# Fitting a nanobody to a hydrophobic face of RfaH

This site on RfaH, a transcription and translation regulator from Corallincola, mixes aliphatic and aromatic side chains with serines and basic residues. A binder must cover the greasy surface while accommodating the polar groups beside it.

Target sequence: MENWFLLKVKARQEQRAVDNLELQLVEAYFPKITVTKISRGKRTVVSEALFPGYIFARFNPQLIALTTIQSTRGVSAVVRFGNHLSSVPDLLIDEIKQRCGEMVAQIDASAPQSGDKMVITDGSLKGLDALYQLEDGEQRAFVLIDLLGKQQRVSVENIHLQKQ

Starting nanobody: QVQLQESGGGSVQAGGSLTLSCAASGYTYDDYAMGWFRQAPGKENEGVAAIVMAIGFTTYADSVKGRFTISRDNAKDTVYLRMNSLKPEDTAIYYCASVDLDDYVYGEYQYWGQGTQVTVSS

Predicted starting complex, target first:
């Protein structure tokens, strides 16, 4: 039986890992959010990793060895729970895909601080409450959101965060 | 040098609750997993729950699903195991463990705490 598993991938090699897994006929999924940036009235659309350094792969460990998966270019490891390989429910993958497909993001600014309660005002996560954590470069921030009943750390553009 | 410090163990009657905590120190990486394992007398060590600290992804043993909740506080490098509806079969030494995910994931957790006893009486 094929199940979804969480893979740790090498930095900035998420799509490479997906491509190489798919060449081996292993279904893979790299969750990305679409972020819209507005600067001087110009709208720019960029795609960012929802879980940097992580992808999902769907395979049957009885039919393909974990060492084969782990040796795929771009893949660092299959995330395990001790000696137990923990699968990801299909419903969770479907919900991530749906939420990522609905995200679009937009501006405005004041300098938030760690722990500030925020609302995401645009983008794929529009309408979600978030807790500000820290800057992710000049134009983005890491925030905590509740995604699918679990708290997740995501990178969101500063222009799409509003202090509550 | 990574160190794990557990607390919160003790004795409770069946149906009761306990919360274990485990604080990690000495980490210099952002990307690691923490988890709880337990060993009952005469039984093998079994995984209970784990969390990927960077993204909050959690897993549970089937025997504890719906009763136990693992959570994290990344500011303190601490995880918690909230154990509800405890049964006598949950009696064990509970160990906190962690593994570095930055370079690669080992099949085994690298660092282990000393263990904390949880006893559930009828």
């Amino acid at each position: 039986m094929e199940n979804w598993f969480l893979l740790k991938v090498k930095a900035r090699q998420e799509q490479r890992a997906v491509d190489n897994l798919e060449l081996q006929l292993v279904e893979a999924y790299f969750p990305k959010i679409t972020v819209t940036k507005i600067s001087r009235g110009k709208r720019t659309v960029v795609s960012e990793a929802l879980f940097p350094g992580y992808i999902f792969a769907r395979f049957n460990p009885q039919l393909i060895a974990l060492t084969t998966i782990q040796s795929t270019r771009g893949v660092s490891a299959v995330v395990r729970f001790g000696n137990h390989l923990s699968s990801v429910p299909d419903l969770l993958i479907d919900e991530i895909k749906q939420r990522c497909g609905e995200m679009v993001a937009q501006i405005d600014a004041s300098a938030p601080q760690s722990g500030d309660k925020m609302v995401i005002t645009d983008g794929s996560l529009k309408g979600l409450d978030a807790l500000y954590q820290l800057e992710d470069g000049e134009q983005r921030a890491f925030v905590l959101i509740d995604l699918l009943g679990k708290q997740q750390r995501v990178s969101v553009e500063n222009i799409h965060l509003q202090k509550q | 040098q990574v160190q794990l410090q557990e607390s919160g163990g003790g004795s409770v009657q069946a149906g009761g609750s306990l919360t274990l905590s485990c604080a990690a120190s000495g980490y210099t990486y952002d990307d690691y997993a923490m988890g709880w394992f337990r060993q009952a007398p005469g039984k093998e060590n079994e995984g209970v729950a784990a969390i990927v600290m960077a993204i909050g992804f959690t897993t549970y043993a089937d025997s504890v699903k719906g009763r136990f909740t693992i959570s994290r506080d990344n500011a303190k490098d601490t995880v918690y195991l909230r154990m509800n509806s405890l049964k006598p079969e949950d009696t064990a030494i509970y160990y906190c463990a962690s593994v570095d995910l930055d370079d690669y994931v080992y099949g085994e957790y690298q660092y282990w705490g000393q263990g904390t006893q949880v006893t559930v009486s009828s």

All structures here are modelled, and all binding effects are predicted by scoring them, not measured. Numbering is sequential along each chain, with no antibody scheme. Every mutation is in the nanobody, and each design is compared with the parent sequence, the best so far.

Initially, the nanobody's CDR2 covers target L6, F51, Y54 and V88, while its D31 forms a salt bridge with target K8.

## The surface from target L6 to F81

With Y109E in CDR3, predicted binding is stronger. The tyrosine lies against target F81, whereas the glutamate finds no lasting partner and the nanobody shifts. The benefit may come from that repositioning. This design becomes the parent sequence.

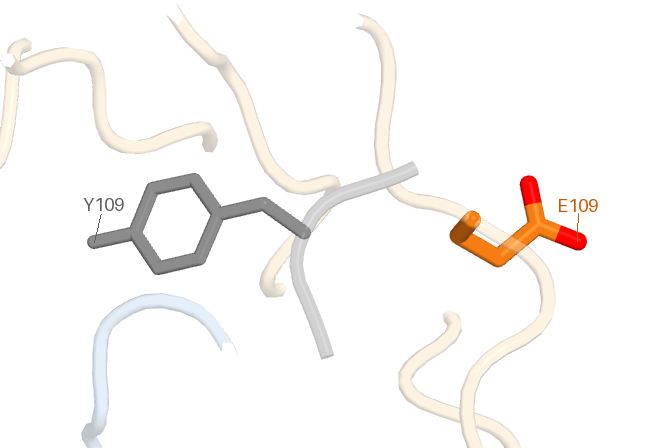
Y109E, with the old binder overlaid on the new pose, the old side chain gray and the new orange; target residues, blue in close-ups, are too distant to appear. Throughout, dashed lines are the polar contacts of just the one model drawn; the text follows the consensus of the predictions, so the two can differ.

F57V in CDR2 ranks higher and is carried forward. Valine keeps the contacts with target L6, F56 and V88, trading L92 for F51. Nearby, binder T59 reaches target S87 and V88, and binder Y60 forms a backbone hydrogen bond with S87. The smaller side chain probably lets this stretch settle closer.

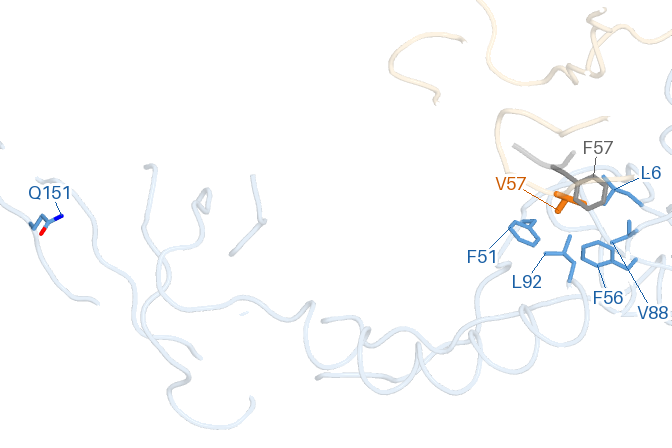
F57V with target L6, F51, F56, V88, L92 and Q151.

The reversal E109Y is inferior by the score, so glutamate stays. Tyrosine regains target F81, but the pose moves, separating binder V57 from target F51 and binder T59 and Y60 from target S87. The aromatic contact seems not to repay those losses.

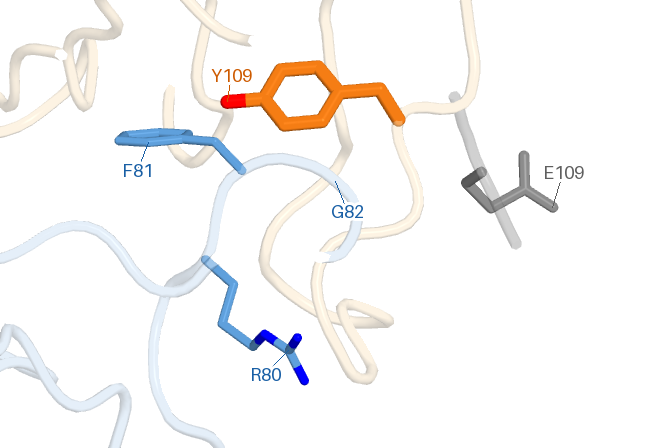
E109Y near target R80, F81 and G82, with the old binder overlaid on the new pose.

Combining T58A with E109Y gives stronger predicted binding, and both enter the parent sequence. Alanine, like threonine, only grazes target S87, V88 and P89, and Y109 now just brushes target R80 and F81. Binder T59 gains a hydrogen bond to target S86, binder G107 a backbone hydrogen bond to target G82, and binder L101 a contact with target K8, although target V88 loses contacts. Since E109Y alone ranks lower, T58A appears to make the difference, perhaps by letting CDR2 sit differently.

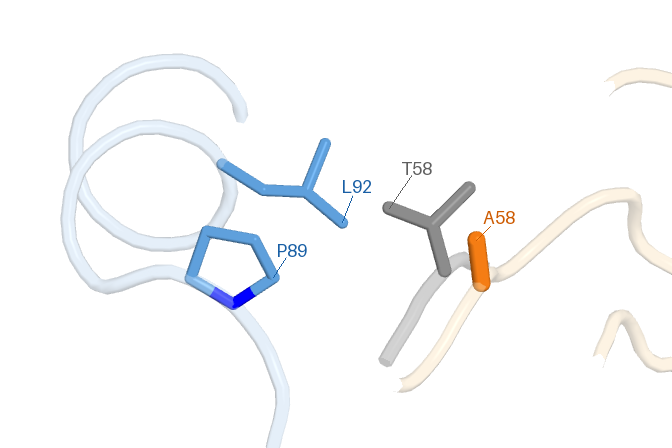
T58A beside target P89 and L92.

## The rim near target R80 and the surrounding loops

Y106E in CDR3 ranks lower and is dropped. Where tyrosine skims target R80 and G82, glutamate rests against R80 and hydrogen-bonds to target Q70. These contacts look suitable for an acid and do not explain the decline.

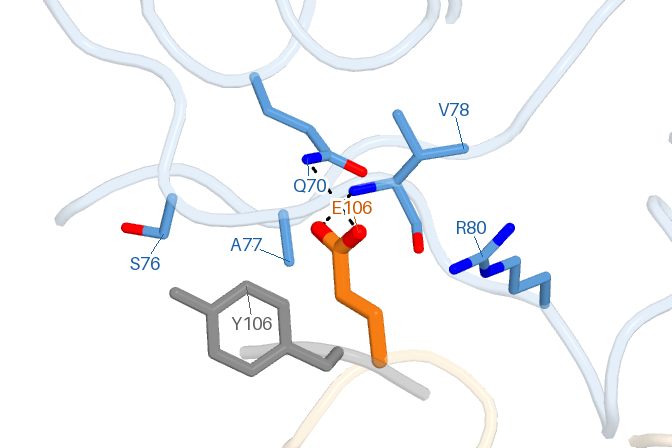
Y106E with target Q70, S76, A77, V78 and R80.

Y29S in CDR1 makes the nanobody far less likely to bind, by the model, and is discarded. Neither residue holds a target contact, yet CDR3 loses its contacts with target K8 and V79 and its bond to G82. The tyrosine may support the binding loops from within.

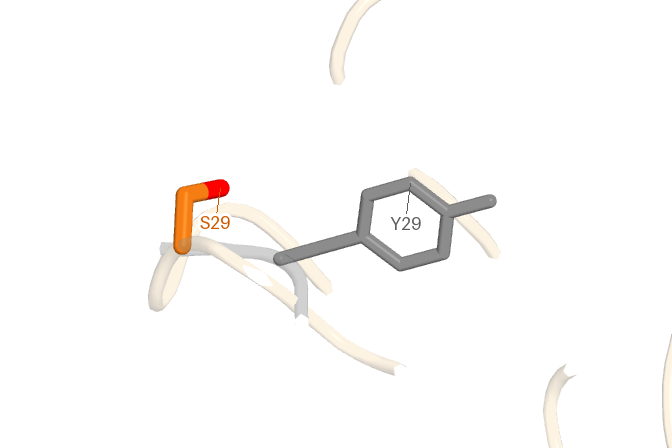
Y29S, with no target residue near enough to draw.

Q110K leaves predicted binding essentially unchanged, and the parent sequence stands. Neither side chain engages the target, so the added charge presumably has little to act on.

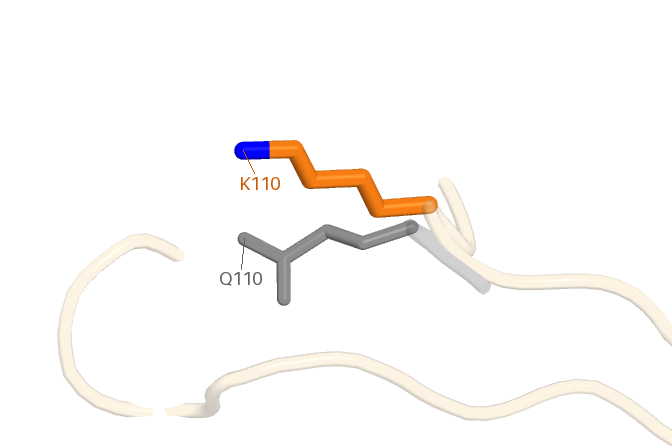
Q110K, with no target residue within drawing range.

Together, V57F and Y106D are far inferior by the score, and neither is kept. Phenylalanine retains target L6 but exchanges F51 and F56 for F81 and V88, while aspartate merely brushes target R80. The pose shifts, and binder T59 and Y60 lose target S87. This design cannot apportion the cost between the mutations.

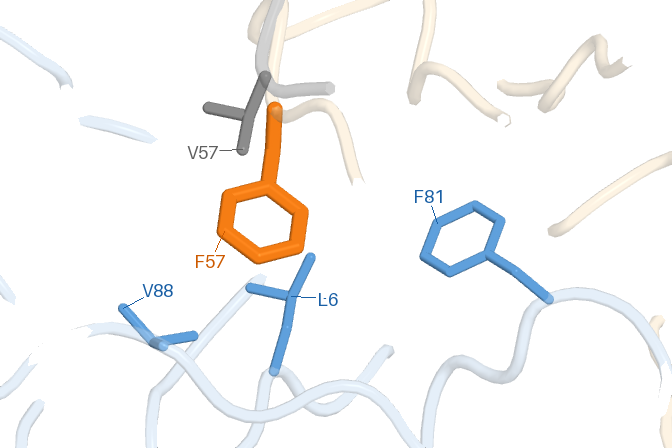
V57F with target L6, F81 and V88, the old binder overlaid on the new pose.

For G107D, predicted binding is weaker, so glycine remains. Aspartate forms a salt bridge with target R80, but the backbone bond to target G82 disappears, as do binder Y104's contact with target V79 and its hydrogen bond to the R80 backbone. Glycine's flexibility may allow a close approach worth more than the charge pair.

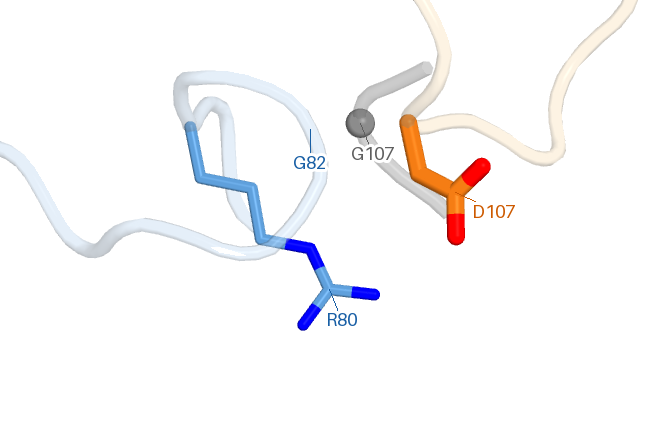
G107D near target R80 and G82, with the old binder overlaid on the new pose.

## From target K8 and Y54 to the serine loop

The pair D31A and T59P ranks much lower and is set aside. Alanine gives up the salt bridge to target K8 and the hydrogen bond to target Y54. Proline, lacking a hydroxyl, loses the bond to target S86 and meets target F81 and L85 in a shifted pose. Either loss could matter.

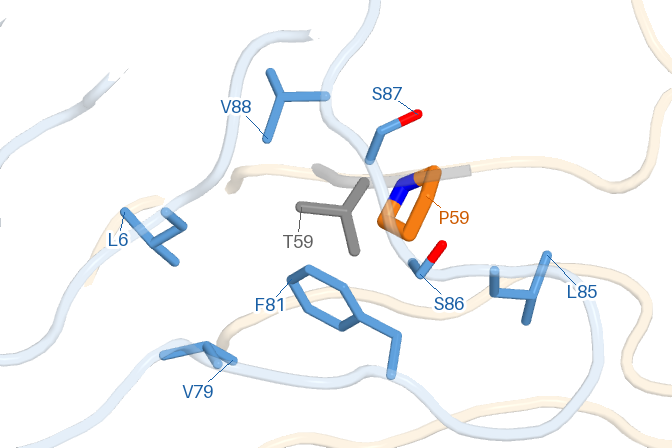
T59P with target L6, V79, F81 and L85 through V88.

V57F alone makes predicted binding much weaker, so valine stays. The ring reaches target V88 and L92 but leaves F51, the pose moves, and binder T59 loses its hydrogen bond to target S86 and its contact with S87. Again, bulk here seems to displace the neighboring segment.

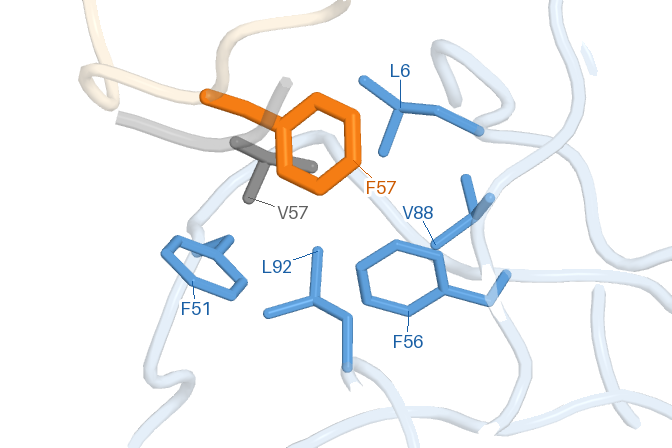
V57F among target L6, F51, F56, V88 and L92.

L101Y in CDR3 is far inferior by the score and is not retained. Leucine lies along target K8, plausibly against its hydrocarbon stem, whereas tyrosine only grazes target Y54 and V79. Binder Y104 also loses its bond to the target R80 backbone, suggesting that the ring disturbs the loop.

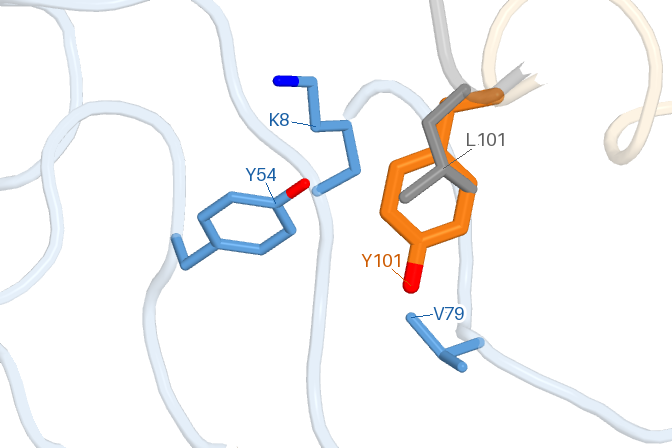
L101Y with target K8, Y54 and V79.

I55V in CDR2 ranks far lower, and isoleucine is kept. Both residues touch target F51 and Y54, but the design loses the bond from binder T59 to target S86 and the contact of binder Y104 with target V79. Isoleucine's extra carbon may fill space that steadies the wider interface.

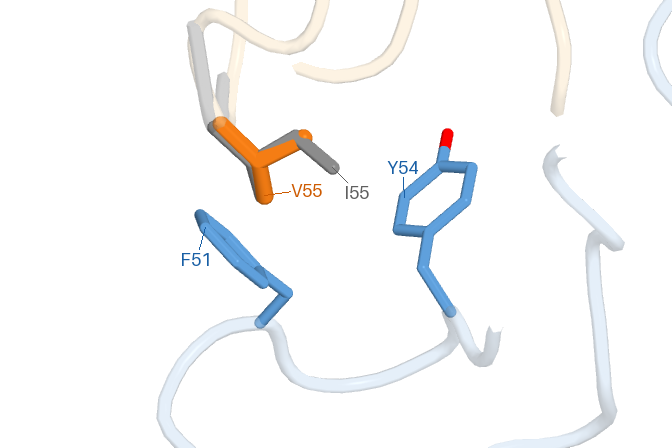
I55V against target F51 and Y54.

With D102N, the nanobody is about as likely to bind, by the model, and the parent sequence is unchanged. Both side chains only skirt target K8, so this charge appears to contribute little.

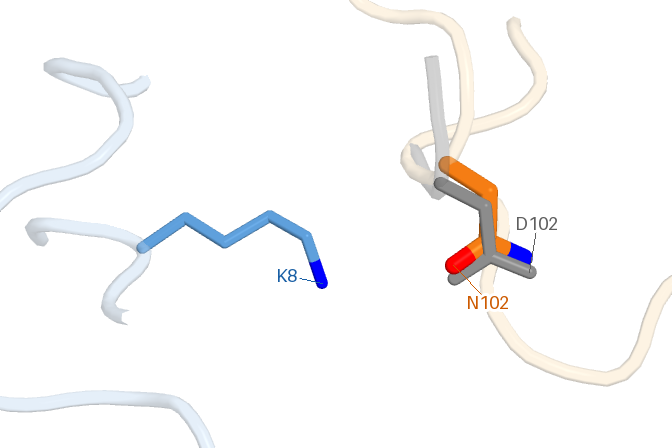
D102N beside target K8.

A54R in CDR2 is superior by the score and joins the parent sequence. Alanine has no regular partner, while arginine hydrogen-bonds to the backbone of target P52. That bond apparently outweighs any repulsion from target K8, whose positive charge is close by.

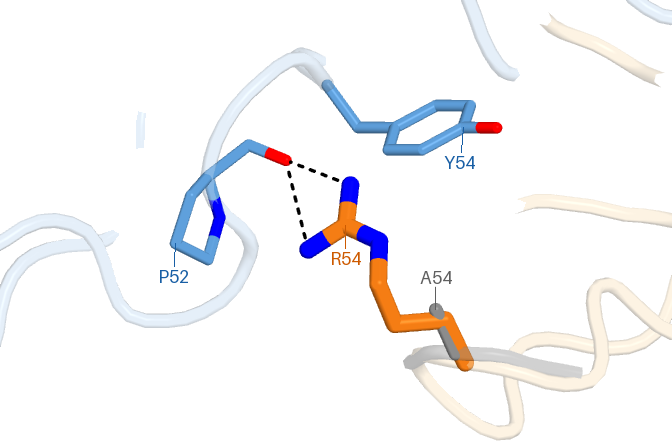
A54R with target P52 and Y54.

T59R with Y109Q gives much weaker predicted binding, and both are dropped. In the parent sequence, threonine bonds to target S86 and tyrosine lightly meets target R80 and F81. The mutant's placement is too uncertain to assign new contacts or to blame either mutation.

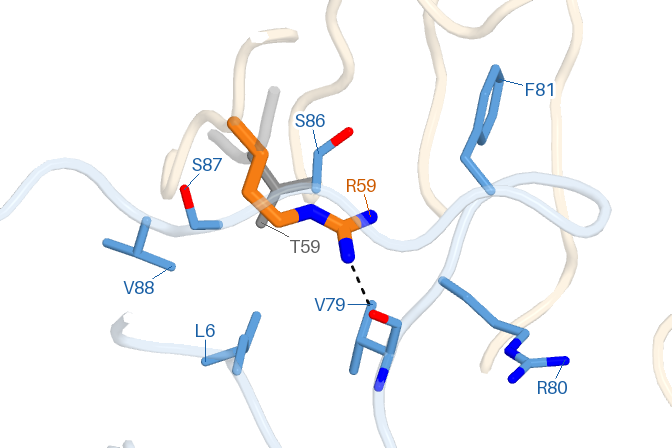
T59R with target L6, V79, R80, F81, S86, S87 and V88.

T59L ranks lower, so threonine stays. Leucine exchanges target S86 and S87 for V79 and V88, and binder L101 loses target K8. The new hydrophobic contacts seem not to compensate for the missing hydroxyl and its bond.

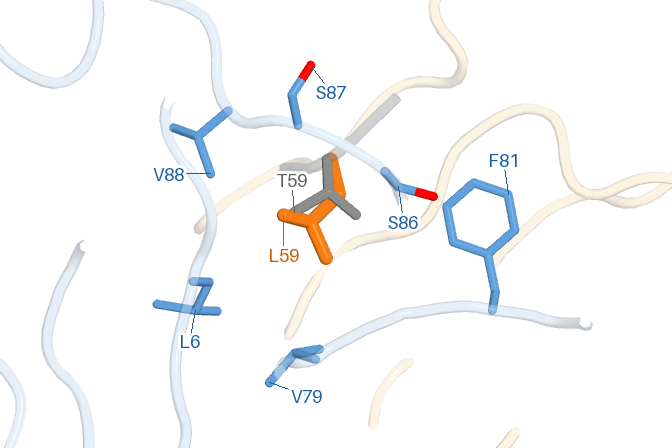
T59L near target L6, V79, F81, S86, S87 and V88, with the old binder overlaid on the new pose.

## The whole interface

The best design carries A54R, F57V and T58A, with position 109 back to tyrosine. Its predicted binding is far stronger than at the start, and its interface is modelled with confidence.

Final nanobody: QVQLQESGGGSVQAGGSLTLSCAASGYTYDDYAMGWFRQAPGKENEGVAAIVMRIGVATYADSVKGRFTISRDNAKDTVYLRMNSLKPEDTAIYYCASVDLDDYVYGEYQYWGQGTQVTVSS

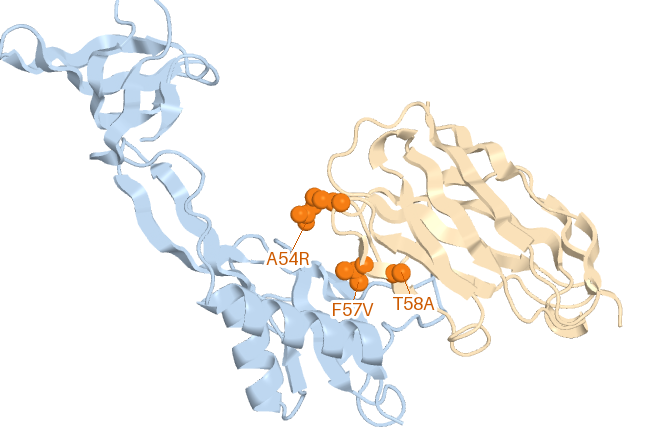
The final complex, with the target pale blue, the binder pale orange and the side chains that differ from the start as orange spheres.

## What RfaH wants from a binder

The predictions favor closely sized aliphatic side chains: binder I55 against target F51 and Y54, binder V57 against target L6, F51 and F56, and binder L101 along target K8. They also favor a small alanine at binder position 58, at least alongside Y109.

Around this core, the preferred design uses hydrogen bonds, from binder R54 to the target P52 backbone, T59 to target S86, Y60 to the target S87 backbone, Y104 to the target R80 backbone and G107 to the target G82 backbone. Binder D31 pairs with target K8 and Y54, and binder F37 and A50 cover target F81, though none of these is tested alone.

In the binder, the predictions argue against aromatic bulk at 57 or 101, shortening I55, replacing the threonine at 59, and adding acids at 106 or 107 despite nearby target R80. They also favor keeping binder Y29, which appears to matter without contacting the target.